# Fitting a nanobody to the ParE protein

The site on ParE, a plasmid stabilization system protein from Hyphomicrobiales, poses a problem of mixed chemistry. A short strand and neighboring helices present a hydrophobic patch of valine, phenylalanine and leucine, with arginines and an aspartate alongside. A binder has to cover the greasy surface while leaving those charges either in water or paired with a suitable partner.

The target sequence is: MRVVFTAAALDDLDRILDHIAENFPTVAEPFRTRLTAVLARIGEWPQSAQHVADDPGVRLAPLIRYPYNVFYRVTADAVEILHIHHVARE

The starting binder is a nanobody: QVQLVESGGGLVQPGGSLRLSCAASRSLSDFIDVGWYRQAPGKERESVASHNLYIPTFYADSVKGRFTISRDNAKNTVYLQMNSLKPEDTAVYYCTTQDAKTGKYSWGQGTQVTVSS

A model of the two together, with the target as the first chain:
């Protein structure tokens, strides 16, 4: 299934990548590789992640090795990435 | 804003090939996603193929192995090579882009592909 970003998710991603590039530059490439792998899995298995309790249309996929969660929903023709948040943020 | 101009559509027999082109008015590096949608008469539009900066190249199951998306950054052009065409591929094909800063989608006017005897 095609995976697309919302404007909010793009803003989140820019902030995360800028933060990593500024403070942890050697992590930038491994982080991008892990993010790409997680997003690809979401596109292949869009129904596999848990629903968010307060918003049942939204699913959560963790980036395991990094302290971020990917929030997404499934539409008729795409998986929409809604947010990428640090795990300490709700 | 971006202008997208599709070309390369037409009438082709089953088993034939077409190459669609989409010329963008801005650098392709401005977009997180570039790709192709199609809409057949009486059907909802569907995603056919896309390139994304963070996601592996996408193909719809109905076109895998027959269609190939590619890009020429020097020409700001996205291509869709369509081989082994079937009557089911008959549709208007739209070029799409997603701005990497704003997330805004832009669509071309479409090019007709008709696969018929």
């Amino acid at each position: 299934m095609r995976v697309v970003f919302t404007a909010a998710a793009l803003d989140d991603l820019d902030r995360i990548l800028d933060h990593i590039a500024e403070n942890f530059p050697t992590v930038a490439e491994p982080f991008r590789t892990r993010l790409t792998a997680v997003l690809a899995r979401i596109g292949e298995w869009p129904q596999s992640a848990q629903h968010v309790a307060d918003d049942p249309g939204v699913r959560l996929a963790p980036l395991i090795r990094y302290p971020y969660n990917v929030f997404y929903r499934v539409t008729a023709d795409a998986v929409e990435i809604l947010h990428i948040h640090h795990v300490a943020r709700e | 804003q971006v202008q997208l101009v599709e070309s390369g559509g037409g009438l082709v027999q089953p088993g034939g090939s077409l190459r669609l082109s989409c010329a963008a008015s801005r650098s392709l590096s401005d977009f997180i996603d570039v790709g192709w949608y199609r809409q057949a008469p009486g059907k909802e539009r569907e995603s056919v193929a896309s390139h994304n900066l963070y996601i592996p190249t996408f193909y719809a199951d109905s076109v895998k192995g027959r269609f190939t998306i590619s890009r020429d950054n020097a020409k700001n052009t996205v291509y869709l090579q369509m081989n082994s065409l079937k009557p089911e591929d008959t549709a208007v094909y739209y070029c799409t882009t997603q701005d990497a800063k704003t997330g805004k989608y832009s669509w071309g006017q479409g090019t007709q592909v008709t696969v018929s005897s």

Residues are numbered sequentially along each chain, without an antibody numbering scheme. All structures and outcomes here come from computational prediction, and none from an experiment.

In the starting model, the binder's CDR2 loop lays Tyr54, Ile55, Pro56 and Phe58 across the site, while its Asp33, Tyr37 and Ser47 surround the target's Arg2. Each variant is built on the best design so far, called the reference, and is compared with it. Substitutions always refer to the binder.

1. What does I32V do in CDR1, where Ile32 rests against the target's Phe5 and Leu10? The substitution is computed to be favorable, and it enters the reference. Val32, one carbon smaller, keeps the contact with Leu10 but gives up Phe5 in this model. A compact branched side chain may fit more easily here, although the contacts alone do not explain the gain.

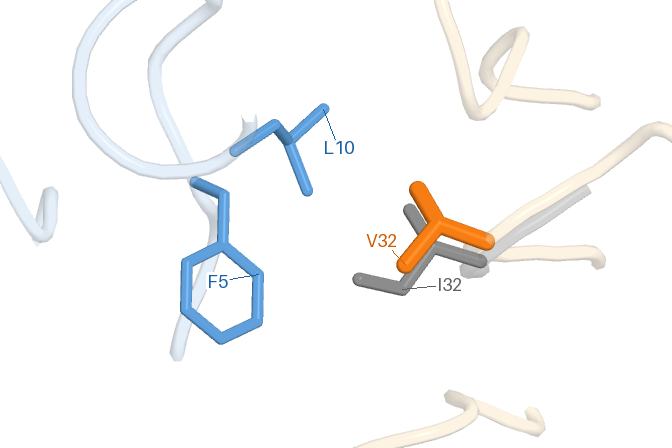
The I32V substitution beside target Phe5 and Leu10, with the old side chain in gray, the new one in orange and target residues in blue. Only one of the repeated predictions is pictured each time, with dashes for its possible hydrogen bonds; the text follows the consensus of the predictions, so the two can differ.

2. How does F58L fare, given that the binder's Phe58 lies against Met1 and Arg2 at the start of the target chain? It is computed to be unfavorable, so Phe58 stays. Leu58 only grazes those two residues, and although binder Ser50 now meets Arg2, binder Tyr37 loses its hydrogen bond to that arginine. The broad ring probably helps hold Arg2 among its polar partners in a way that leucine cannot.

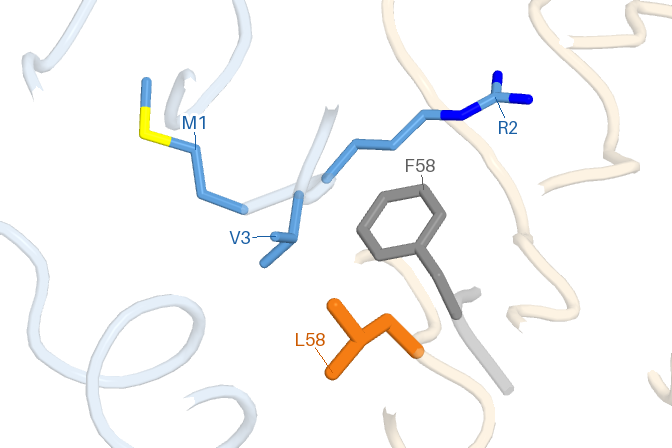
Position 58 with the F58L substitution, near target Met1, Arg2 and Val3.

3. What happens with N52P/Y54F/A100G? In the reference, Tyr54 nestles among the target's Phe5, Leu13, Leu17 and Arg32 and makes a backbone hydrogen bond to Thr36. Binder Asn52 only brushes Phe5, and Ala100 in CDR3 sits at the fringe of target Leu10 and Asp14. The combination is computed to be strongly unfavorable and is dropped. No reliable binding arrangement emerges. Proline restricts a backbone and glycine loosens it, so the loops may change shape, but no single substitution can be blamed.

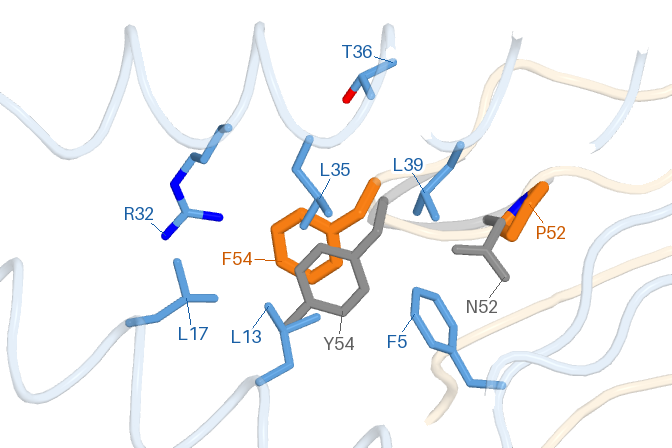
Y54F and N52P, shown with target Phe5, Leu13, Leu17, Arg32, Leu35, Thr36 and Leu39.

4. What comes of D33W/T102D, where Asp33 forms a salt bridge with the target's Arg2 and Thr102 hardly reaches its Ala7? This pair is computed to be highly unfavorable, and the reference stands. The nanobody can no longer be placed with confidence. Replacing the arginine's charged partner with a bulky neutral ring is a plausible cause, though the new charge at position 102 may also matter.

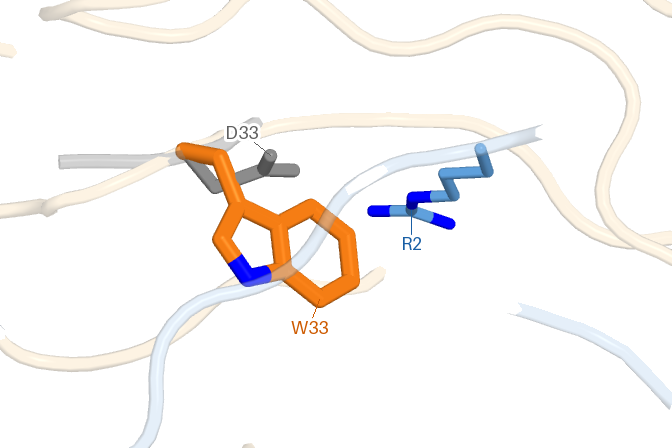
D33W next to target Arg2, with the variant overlaid on the reference pose.

5. How does the interface respond to Y54Q/I55M/Y105W? Tyr54 occupies the hydrophobic patch, Ile55 touches the target's Val3, Phe5 and Leu39, and Tyr105 makes glancing contact with its Val4. The variant is computed to be unfavorable by a wide margin and is set aside. Its pose is too uncertain for contacts to be read. A polar glutamine seems a poor substitute for a ring among leucines, but that is an inference from three simultaneous changes.

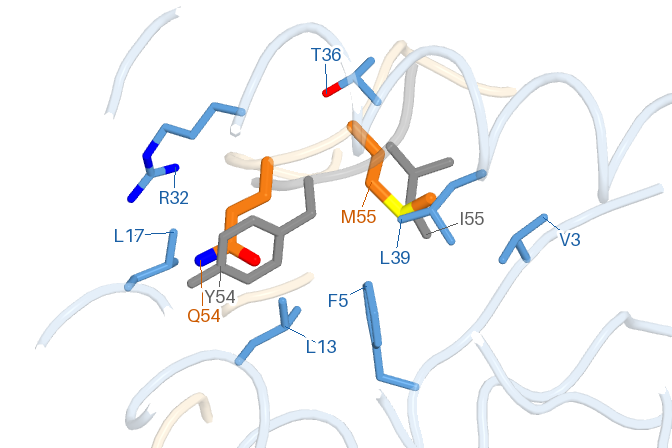
Y54Q and I55M superimposed on the reference pose, with target Val3, Phe5, Leu13, Leu17, Arg32, Thr36 and Leu39.

6. What does I55M do alone, at the position facing target Val3, Phe5 and Leu39? By itself it is computed to be favorable, and the reference now carries I32V/I55M. Met55 keeps all three contacts and extends to the target's Ala40, while binder Asn52 settles against Phe5. The longer, more flexible chain may follow the surface between strand and helix more closely. This also suggests that methionine alone does not account for variant 5.

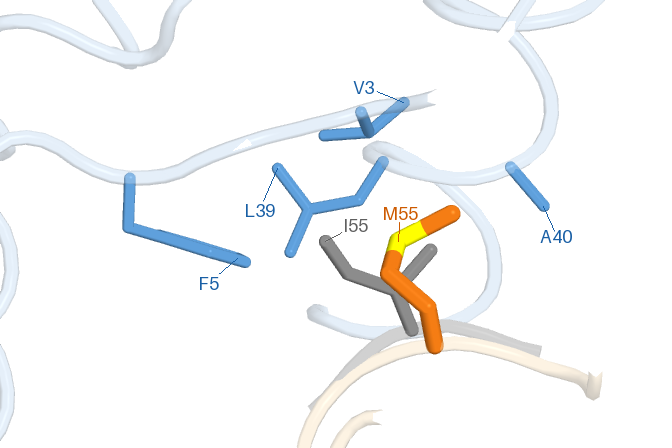
I55M among target Val3, Phe5, Leu39 and Ala40.

7. What is the effect of S50Y/A100D/T102Y, at three positions that only skim the target? Ser50 lies near the target's Arg2, Ala100 near Leu10 and Asp14, and Thr102 near Ala7. The result is computed to be strongly unfavorable, and none of the three is kept. Without a dependable pose, the reasons are guesses: a tyrosine at 50 could crowd Arg2, and an aspartate at 100 could repel Asp14.

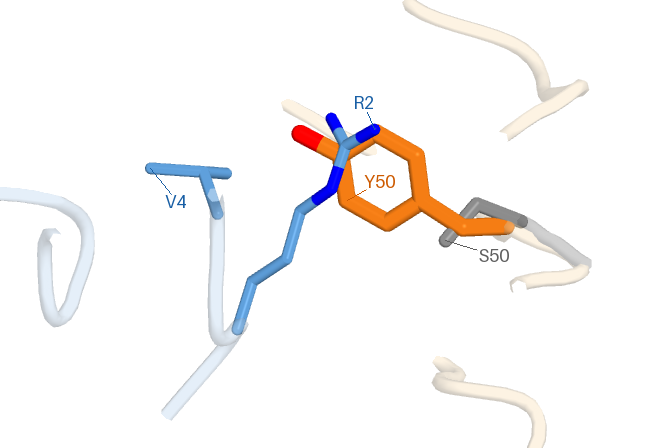
S50Y near target Arg2 and Val4, with the variant placed on the reference pose.

8. Where does Y54F/M55I lead? It removes the hydroxyl from Tyr54 in the hydrophobic patch and returns Met55, which touches target Val3, Phe5, Leu39 and Ala40, to isoleucine. The pair is computed to be very unfavorable, leaving the reference unchanged. Phe54 retains the tyrosine's contacts, including the backbone hydrogen bond. Position 55 loses Ala40, and target Phe5 trades its contact with binder Asn52 for one with Val32. These modest shifts do not explain so large a drop.

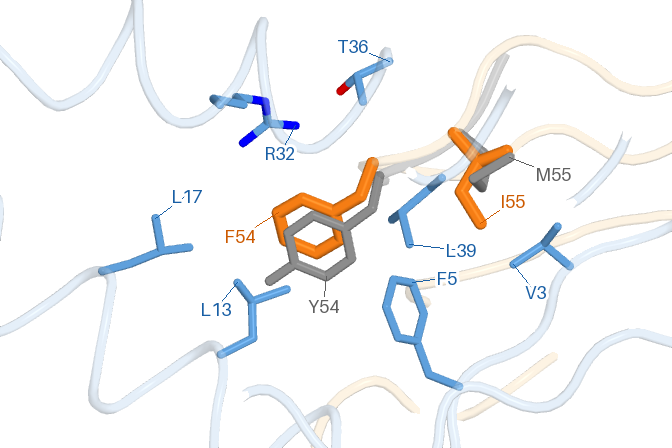
Y54F and M55I against target Val3, Phe5, Leu13, Leu17, Arg32, Thr36 and Leu39.

9. What if A100F puts a ring where Ala100 scarcely meets the target's Leu10 and Asp14? The substitution is computed to be unfavorable and is not adopted. Phe100 still makes only marginal contact with both residues, although binder Tyr54 picks up Leu10. In this setting the ring seems to add bulk without finding a surface to rest on.

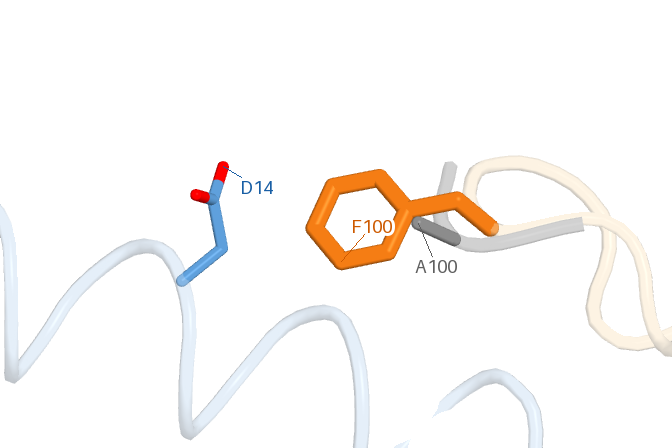
A100F beside target Asp14.

10. How does Y54F/A100F behave, changing both the tyrosine in the patch and the alanine near target Leu10 and Asp14? It is computed to be roughly neutral, so the reference is retained. Phe54 adds the target's Leu35 to the tyrosine's contacts, Phe100 rests on Leu10, and binder Val32 regains Phe5. Meanwhile, binder Asn52 loses Phe5 and Met55 loses Ala40. The gains and losses may simply cancel.

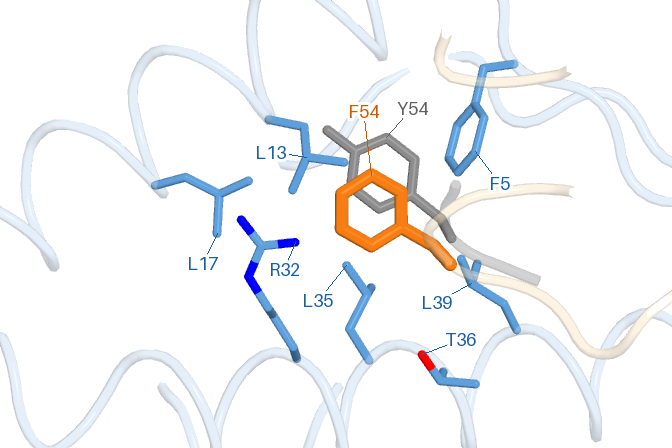
The Y54F substitution of this pair, with target Phe5, Leu13, Leu17, Arg32, Leu35, Thr36 and Leu39.

11. What about Y54F alone, where the tyrosine contacts target Phe5, Leu13, Leu17, Arg32 and Thr36? On this reference it is computed to be strongly unfavorable, and Tyr54 remains. The prediction yields no trustworthy pose. The tyrosine's contacts offer no clear reason, since its hydrogen bond to Thr36 is a backbone interaction. Taken with variants 9 and 10, this shows that effects need not add: two individually unfavorable substitutions are about neutral together.

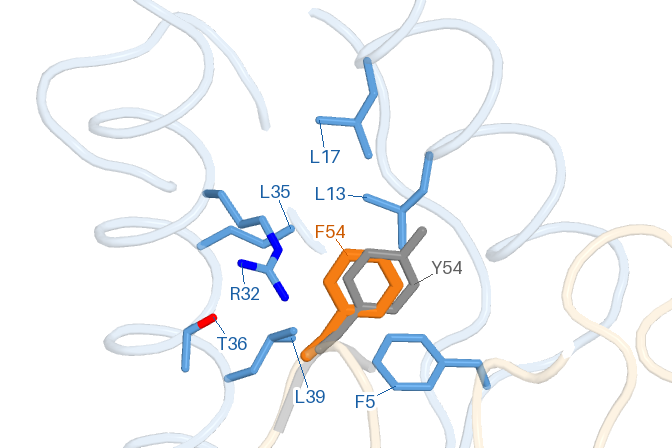
Y54F as a single substitution, with target Phe5, Leu13, Leu17, Arg32, Leu35, Thr36 and Leu39.

12. What follows from D33A/N52H/Y54F? Asp33 pairs with the target's Arg2, Asn52 leans on its Phe5, and Tyr54 covers the adjoining leucines. The trio is computed to be highly unfavorable and is discarded. The model settles on no convincing complex. Alanine cannot form the salt bridge, but Y54F alone already causes a large drop on this reference, so the variant says little about positions 33 and 52 individually.

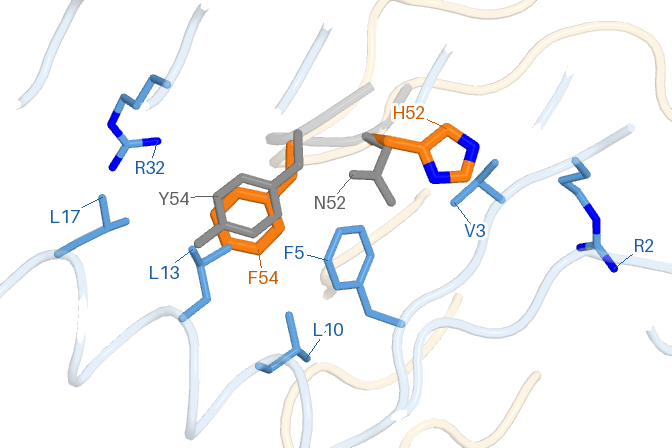
Y54F and N52H, drawn with target Arg2, Val3, Phe5, Leu10, Leu13, Leu17 and Arg32.

13. How does M55I/D99I/Y105W compare? Met55 spans target Val3, Phe5, Leu39 and Ala40, while in CDR3 Asp99 just brushes Leu10 and Tyr105 skims Val4 and Phe5. The set is computed to be favorable, making the reference I32V/D99I/Y105W relative to the start. Trp105 now lies against Val4, whereas Ile99 remains peripheral. Ile55 gives up Ala40, and binder Asn52 lets go of Phe5. The larger ring may cover the strand better, and removing a charge at 99 may help the loop, but their contributions cannot be separated.

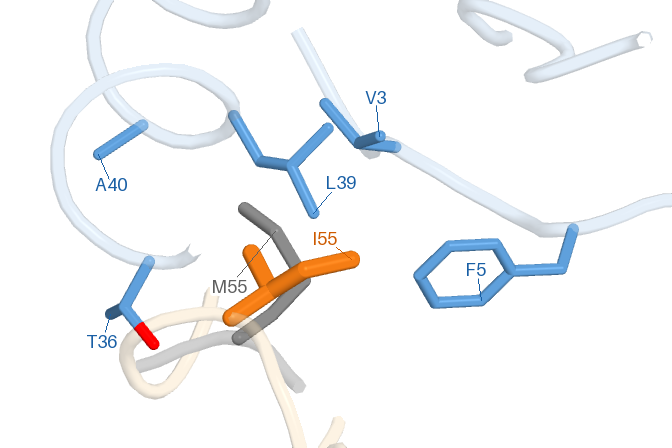
M55I with target Val3, Phe5, Thr36, Leu39 and Ala40.

14. What does Y54F do on this reference, where Tyr54 still sits among target Phe5, Leu13, Leu17 and Arg32? Here it is computed to be essentially neutral, and it is not carried forward. Phe54 keeps the same neighbors and the backbone hydrogen bond to Thr36. The contrast with variant 11 suggests that the cost of losing the hydroxyl depends on the binder's residues at 55, 99 or 105.

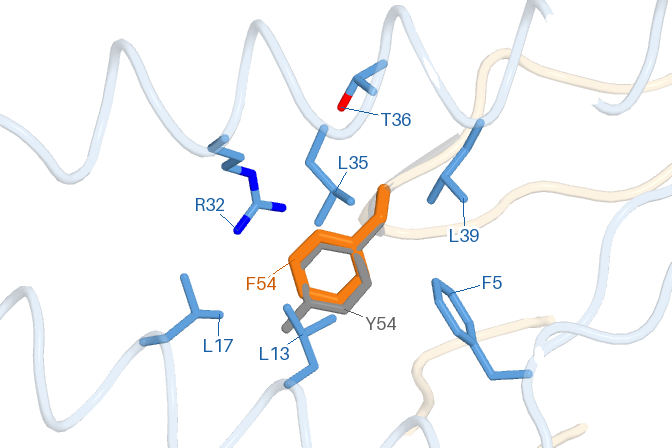
Y54F in the Trp105 background, surrounded by target Phe5, Leu13, Leu17, Arg32, Leu35, Thr36 and Leu39.

15. And how does Y54F/A100F fare here, with Tyr54 in the patch and Ala100 in faint contact with target Leu10? The pair is computed to be favorable, and both substitutions join the reference. Phe54 extends its contacts to Leu35, and Phe100 lies across Leu10 and Asp14 on the target helix. Binder Gln98 also meets Leu10, and binder Lys101 forms a salt bridge with Asp14. Since Y54F alone is neutral here, the gain appears to need Phe100, which may seat CDR3 against the helix. Whether it also needs Phe54 is untested.

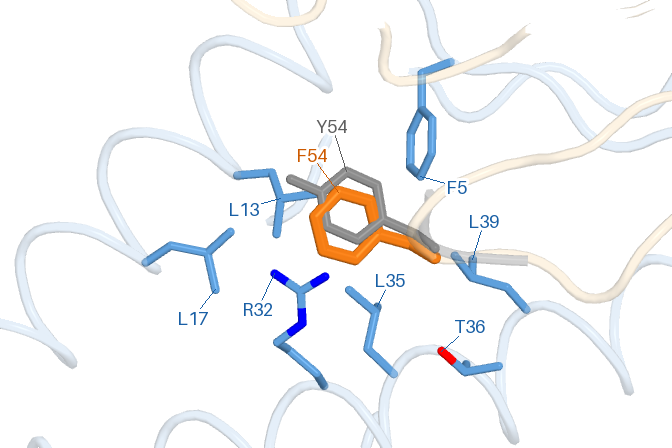
Y54F in the variant that also carries A100F, with target Phe5, Leu13, Leu17, Arg32, Leu35, Thr36 and Leu39.

16. What results from P56S/F58L/F100Q? Pro56 rests on the target's Thr36 and Ala40, Phe58 on Met1 and Arg2, and Phe100 on Leu10 and Asp14. The change is computed to be strongly unfavorable, so the reference holds. Ser56 has no consistent contact with the target, and Leu58 and Gln100 touch it only lightly. Elsewhere in the binder, Val32 loses Phe5, Gln98 loses Leu10, and Ser47 loses its hydrogen bond to Arg2. Removing three rings at once probably loosens the whole interface.

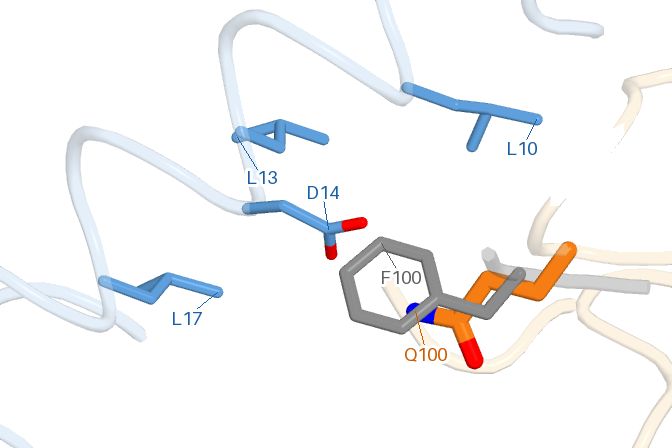
F100Q facing target Leu10, Leu13, Asp14 and Leu17.

17. What does F100Y/W105Y do, given that Phe100 covers target Leu10 and Asp14 and Trp105 covers Val4? This exchange of aromatics is computed to be unfavorable and is not kept. Tyr100 preserves both contacts and adds a hydrogen bond to Asp14, but Tyr105 only grazes Val4 and Phe5. Poorer coverage of the strand may outweigh the new bond, or the hydroxyl at 100 may gain little over staying in water.

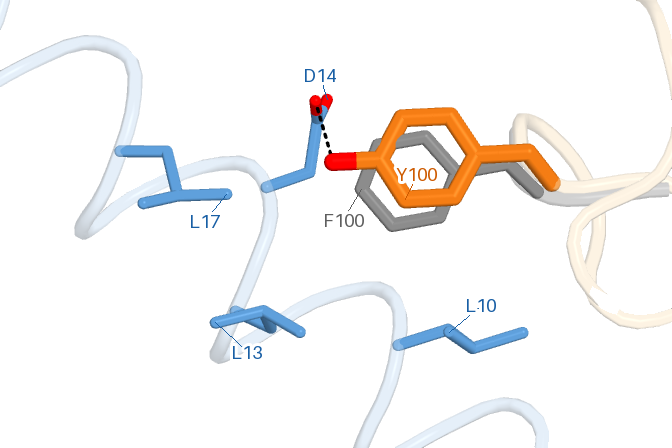
F100Y alongside target Leu10, Leu13, Asp14 and Leu17.

The best design overall is variant 15, which carries I32V/Y54F/D99I/A100F/Y105W. It is computed to be far more favorable than the start, and its interface is predicted with confidence.

Its sequence is: QVQLVESGGGLVQPGGSLRLSCAASRSLSDFVDVGWYRQAPGKERESVASHNLFIPTFYADSVKGRFTISRDNAKNTVYLQMNSLKPEDTAVYYCTTQIFKTGKWSWGQGTQVTVSS

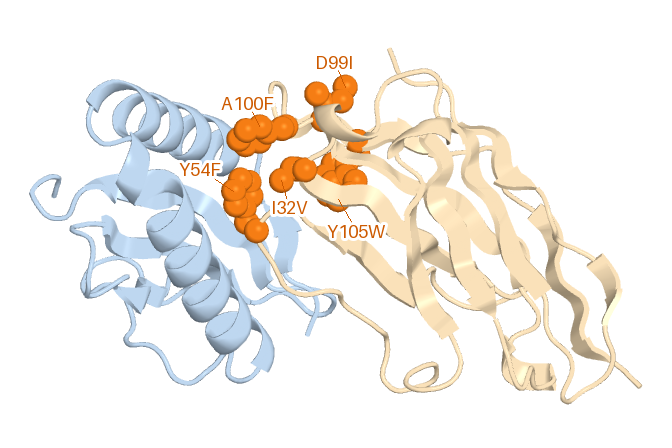
The whole final complex, with the target in pale blue, the binder in pale orange and the side chains that differ from the start as orange spheres.

The predictions favor a binder that covers ParE's hydrophobic patch with CDR2. That means an aromatic ring at 54 against target Phe5, Leu13 and Leu17, isoleucine or methionine at 55 against Val3 and Leu39, proline at 56 against Thr36 and Ala40, and phenylalanine at 58 over Met1 and Arg2. Around this core, they favor a compact valine at 32 and, in the final combination, phenylalanine at 100 on target Leu10 and tryptophan at 105 on Val4.

They also favor partners for the target's polar groups. Arg2 is held by the binder's Asp33, Tyr37 and Ser47, Asp14 pairs with the binder's Lys101, and the backbone of Phe5 takes a hydrogen bond from its Gln98.

The predictions argue against leucine at 58. With less certainty, because these changes come in groups, they also argue against removing the acid at 33, placing nonaromatic polar residues at 54, 56 or 100, putting proline at 52, or adding bulk at 50. The choices at 54 and 100 are best judged together and in the intended sequence, since the same substitution can be predicted to be costly in one background and part of an improvement in another.